Variants of a minibinder against RimI

The starting design was an 80-residue minibinder that laid a helix and a strand against RimI, the ribosomal protein S18 acetylase from Cytophagales. All structures and changes in binding described here were computed, not measured.

Target sequence: MHIRTAAPDDVQRIMQLYKEVAKVKGGIARLENEITEEYVENFLKKSLAAGLILVAIHPEDPERFVGEIHAYKPGIHVFKHLLSDLTIAVHPEFQGKKIGRTLFTIFLEEIALNHTDIGKVELLTREGNKKAIAFYQSLGFKIEGRMEMRIKTPQGIYEADIPMGWQNPNFEF

Starting design: MIIIVLLSSGSSAAEVIIRVYDSSKPEPYRDYFQLRLNFDKSTPLREIIKRANRSVRQLKKLFESLGYEPKSTIEYYLDL

The binder's first helix rested on a target helix, with binder L45, R46, I49, K50 and N53 covering target T102, T105, I106, E109 and L113. Its fourth strand paired with the target's N-terminal strand through backbone hydrogen bonds, from Y76 to target I3 and from L78 to target M1. Binder E75 and Y77 met target H2, while binder I74 touched target L54 and E110.

In trial 1, when E75T was modeled, the complex was essentially unaffected, and the start remained the incumbent. Threonine kept this strand position's hydrogen bond to target H2 but lost glutamate's packing against it, suggesting that the packing mattered little.

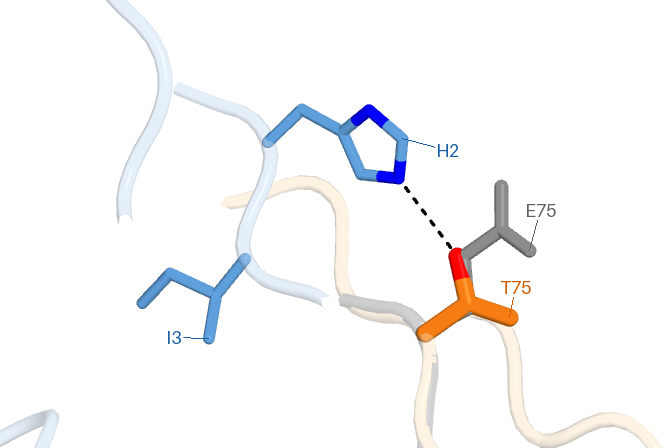
E75T beside target H2 and I3, with the old side chain gray, the new one orange and target residues blue. In every panel, a dashed line is a polar contact in that particular model; a bond that most other predictions lack is treated as absent in the text.

Given K50R, the variant in trial 2 was expected to surpass the incumbent in binding, and it was carried forward. Lysine on the binder helix had only packed against target E109, whereas arginine also formed a salt bridge. Its broad guanidinium group plausibly reached the carboxylate more readily.

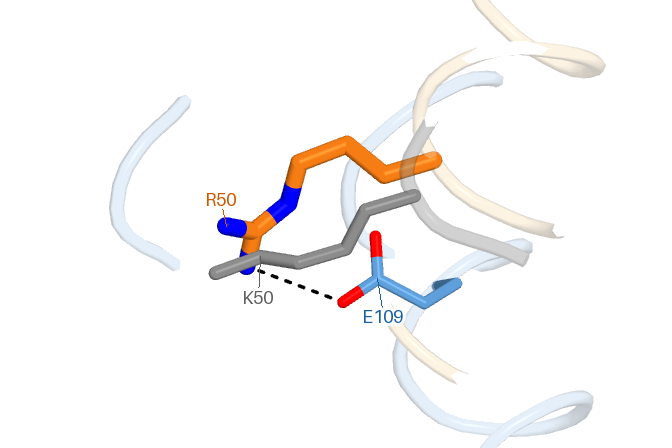
K50R beside target E109.

Trial 3 set D31E against the incumbent, and the two were predicted to bind about equally. Neither acid made steady target contact from this loop. Binder L80 gained packing on target I99 without evident benefit, and the mutation was dropped.

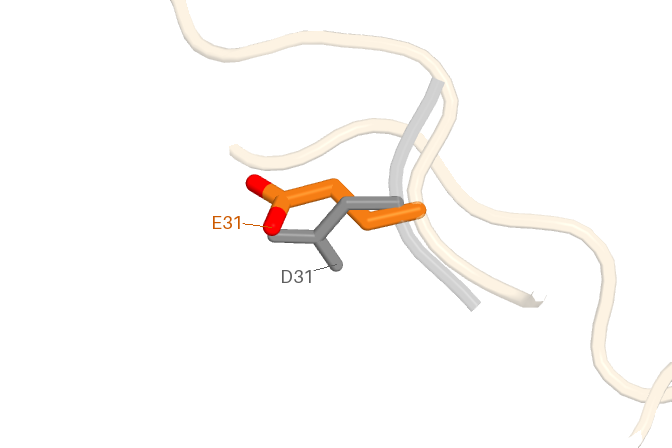
D31E, with no target residue near enough to draw.

The predicted outcome of I74N in trial 4 was no real change in binding, so it was not kept. Asparagine gave up this strand position's contact with target L54, but stayed against target E110 and hydrogen-bonded to it. The polar gain, with new packing by binder Y76 and L80, may have offset the hydrophobic loss.

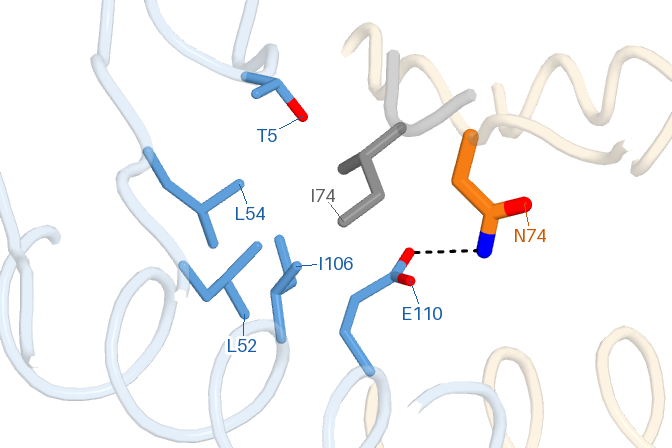
I74N among target T5, L52, L54, I106 and E110.

With I49H, in trial 5, the binder was predicted to bind far less tightly, and the incumbent stood. Isoleucine had packed from the helix against target T105, I106 and E109, while the variant could not be placed reliably on the target. A wider, more polar ring probably fitted badly between the helices.

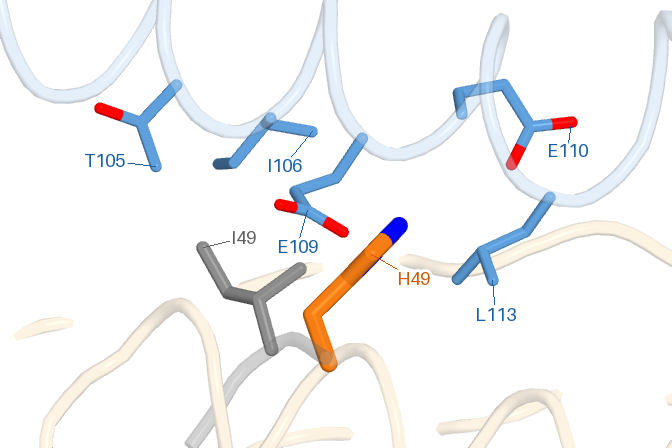
I49H among target T105, I106, E109, E110 and L113.

As a result of S42G, I49A and E75K in trial 6, predicted affinity fell sharply, and all were discarded. No dependable binding arrangement emerged. Alanine could have left a gap between the helices, lysine could have disturbed the contact with target H2, and glycine could have loosened a loop outside the interface. Their effects could not be separated.

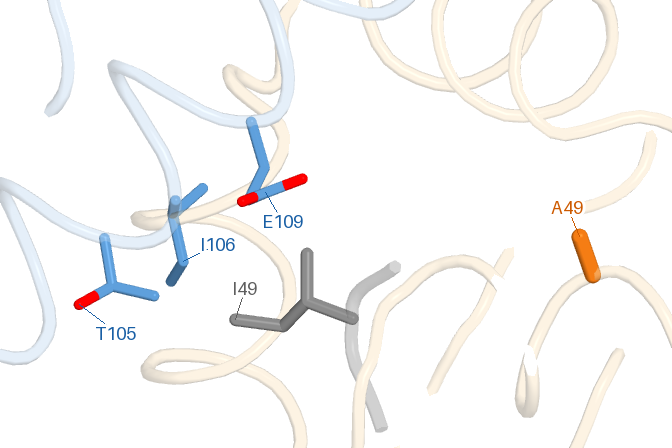
I49A laid onto the earlier design's pose, beside target T105, I106 and E109.

When E15S was modeled in trial 7, the complex was destabilized, so glutamate stayed. Neither residue made steady target contact from the binder's second strand, and the contacts did not explain the loss.

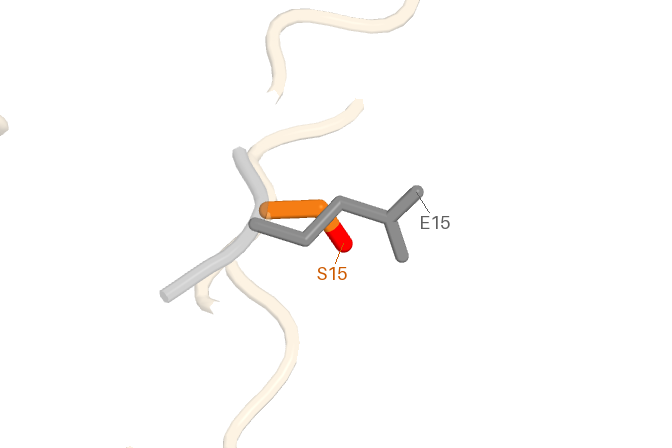
E15S, with no target residue close enough to show.

Given R57M, the variant in trial 8 was expected to roughly equal the incumbent in binding, and it was set aside. Both side chains packed from the helix against target L113, so that contact apparently did not need a charge.

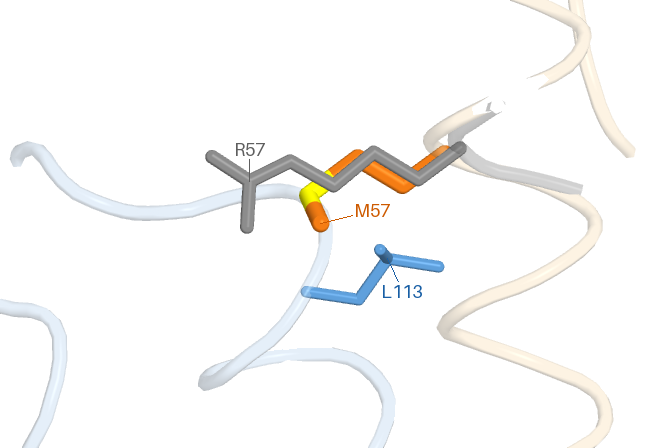
R57M beside target L113.

Trial 9 compared E75D with the incumbent: the variant was predicted to bind tighter and took its place. Aspartate kept the hydrogen bond to target H2 without glutamate's packing. Nearby, binder I74 gained contact with target I106, and binder Y77 lost a hydrogen bond to target H2. The shorter acid may have let the strand settle differently, though shortening to threonine had not helped.

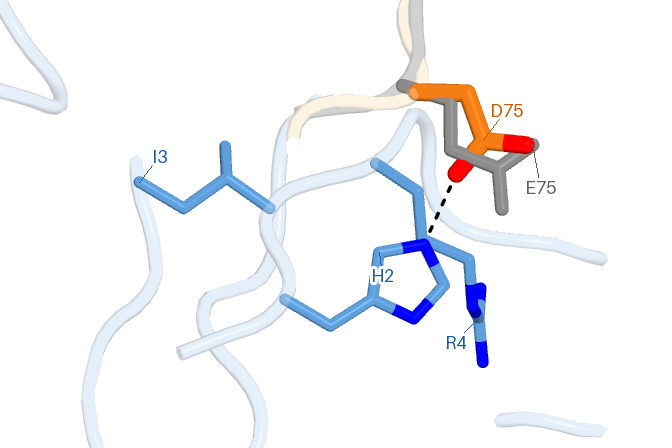
E75D beside target H2, I3 and R4.

The outcome of A13Y, R46K and I49V in trial 10 was a predicted gain in binding, and all were carried forward. On the helix, valine preserved packing against target I106 and E109, while lysine lay against target T105 and E109 without arginine's salt bridge. Binder position 13, in the second strand, stayed out of steady contact. Elsewhere, binder L45 reached target T105, binder R50 reached target L113, and binder N53 hydrogen-bonded to target N114, as binder R57 and I74 lost packing. The helix may have reseated, but no single mutation could be credited.

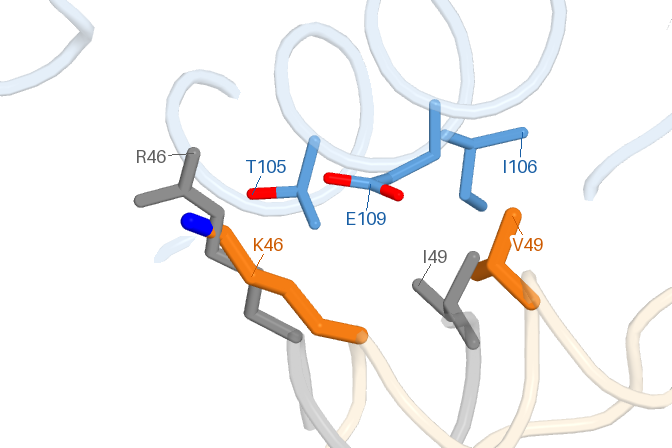
I49V and R46K beside target T105, I106 and E109.

With D75E, in trial 11, the modeled binder appeared to bind about as tightly, so aspartate remained. Both acids packed against target H2 and hydrogen-bonded to it. Aspartate's earlier advantage therefore seemed to depend on the surrounding sequence.

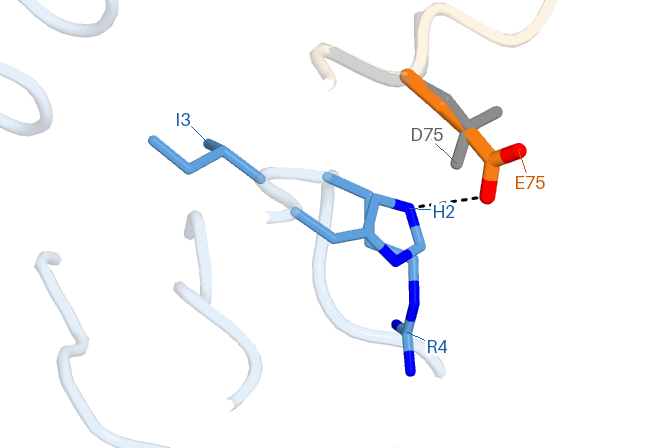
D75E beside target H2, I3 and R4.

As a result of I18V and R54E in trial 12, computed affinity increased, and this variant became the incumbent. Neither binder position, 18 in the second strand or 54 in the helix, touched the target steadily before or after. The contacts offered no explanation, though altered internal packing or overall charge might have contributed.

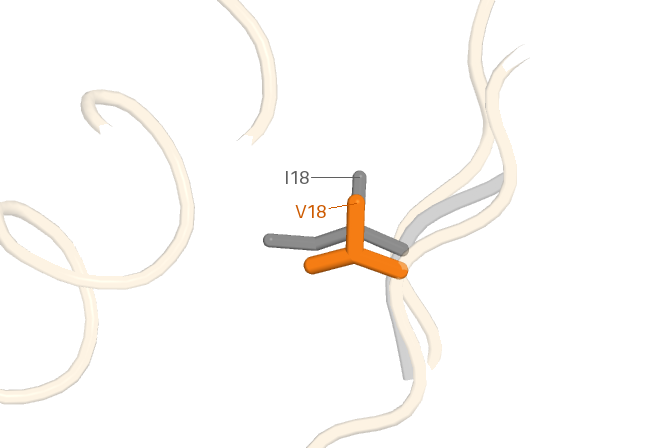
I18V, with no target residue within drawing distance.

When R57W and Y76L were modeled in trial 13, the complex was destabilized, and neither was kept. Binder position 57 had no steady contact either way. On the strand, leucine retained the backbone bond to target I3 and packing on target I106, but lost tyrosine's packing on I3 and its hydrogen bond to target E110. Those losses were a plausible cause, although Y76L was not tested alone.

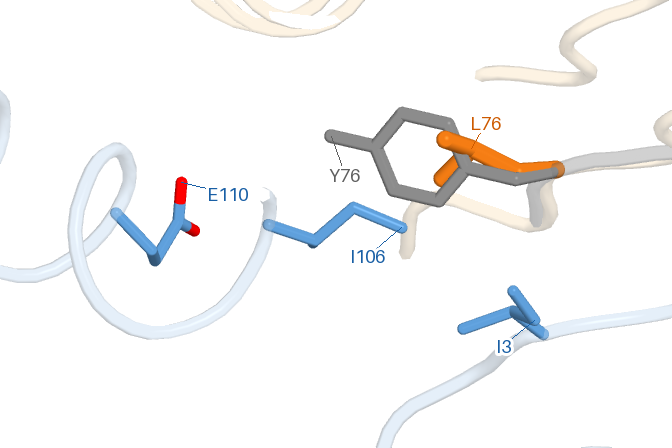
Y76L beside target I3, I106 and E110.

Given L45Y, the variant in trial 14 was expected to fall far short of the incumbent in binding, and it was rejected. Leucine had packed from the helix against target T102, T105 and I106, whereas tyrosine made no lasting contact. Binder N53 also lost its hydrogen bond to target E110, and new contacts by binder N53 and Y77 did not compensate. The ring was probably too large for the site.

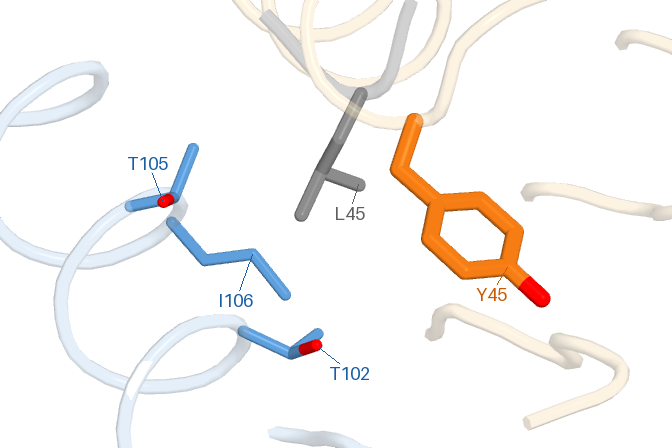
L45Y beside target T102, T105 and I106.

Trial 15 set S55M with Y77H against the incumbent: the variant was predicted to bind far more weakly and was dropped. Binder position 55, on the helix, remained out of steady contact, and histidine still packed from the strand against target H2. However, binder L45 lost target T105 and I106, and binder N53 traded its hydrogen bond to target E110 for one to the backbone of target E109. This suggested a displaced helix, which either mutation might have caused.

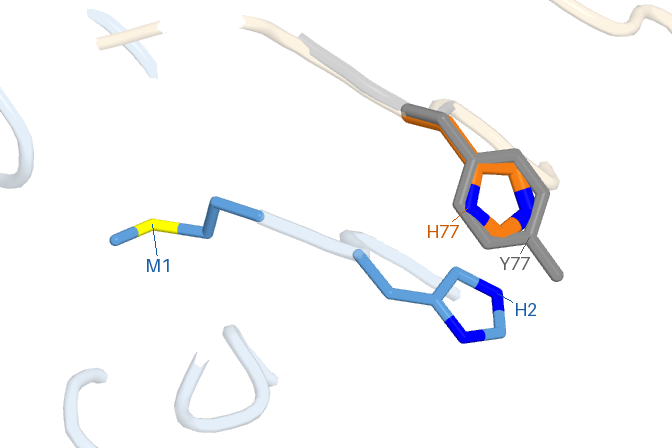
Y77H beside target M1 and H2.

The predicted outcome of K46S, R57Y and Y76W in trial 16 was a loss of binding, leaving the incumbent in place. Serine only grazed target T105, where lysine had covered T105 and E109, and the new tyrosine merely brushed target N114. Tryptophan kept the backbone bond and packing of binder Y76, but not its hydrogen bond to target E110. Binder N53 also lost its bond to E110, and binder L45 slipped off target I106. Any of these losses could have contributed.

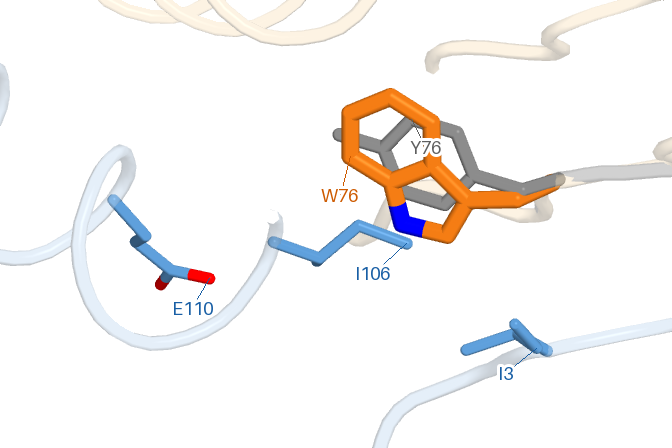
Y76W beside target I3, I106 and E110.

The best design overall came from trial 12 and carried A13Y, I18V, R46K, I49V, K50R, R54E and E75D. It was predicted to bind far better than the start, with a confidently modeled interface.

Final design: MIIIVLLSSGSSYAEVIVRVYDSSKPEPYRDYFQLRLNFDKSTPLKEIVRRANESVRQLKKLFESLGYEPKSTIDYYLDL

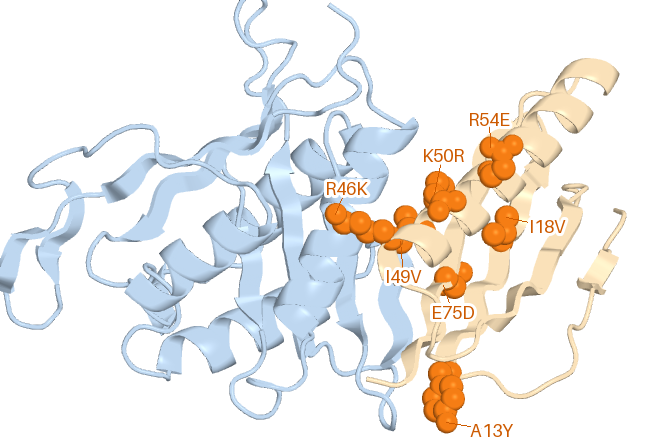
The final complex, with the target pale blue, the binder pale orange and side chains that differ from the start as orange spheres.

The predictions favored a binder that engaged both the target's helix and its N-terminal strand. On the binder helix, they favored moderate aliphatic side chains near target I106: leucine at 45 and valine or isoleucine at 49. Long basic residues suited 46 and 50, near target E109, although the final R50 packed on target L113 without its earlier salt bridge. Binder N53, never varied, supplied hydrogen bonds to target E110 and N114.

On the binder strand, the favored designs kept backbone pairing through 76 and 78, a hydrogen-bonding side chain at 75 for target H2, and tyrosines at 76 and 77, with Y76 also reaching target E110. The clearest things to avoid were tyrosine at 45 and histidine at 49, followed by serine at 15, outside the interface. Alanine at 49, serine at 46, lysine at 75 and replacements of Y76 or Y77 were also disfavored, but were seen only alongside other mutations.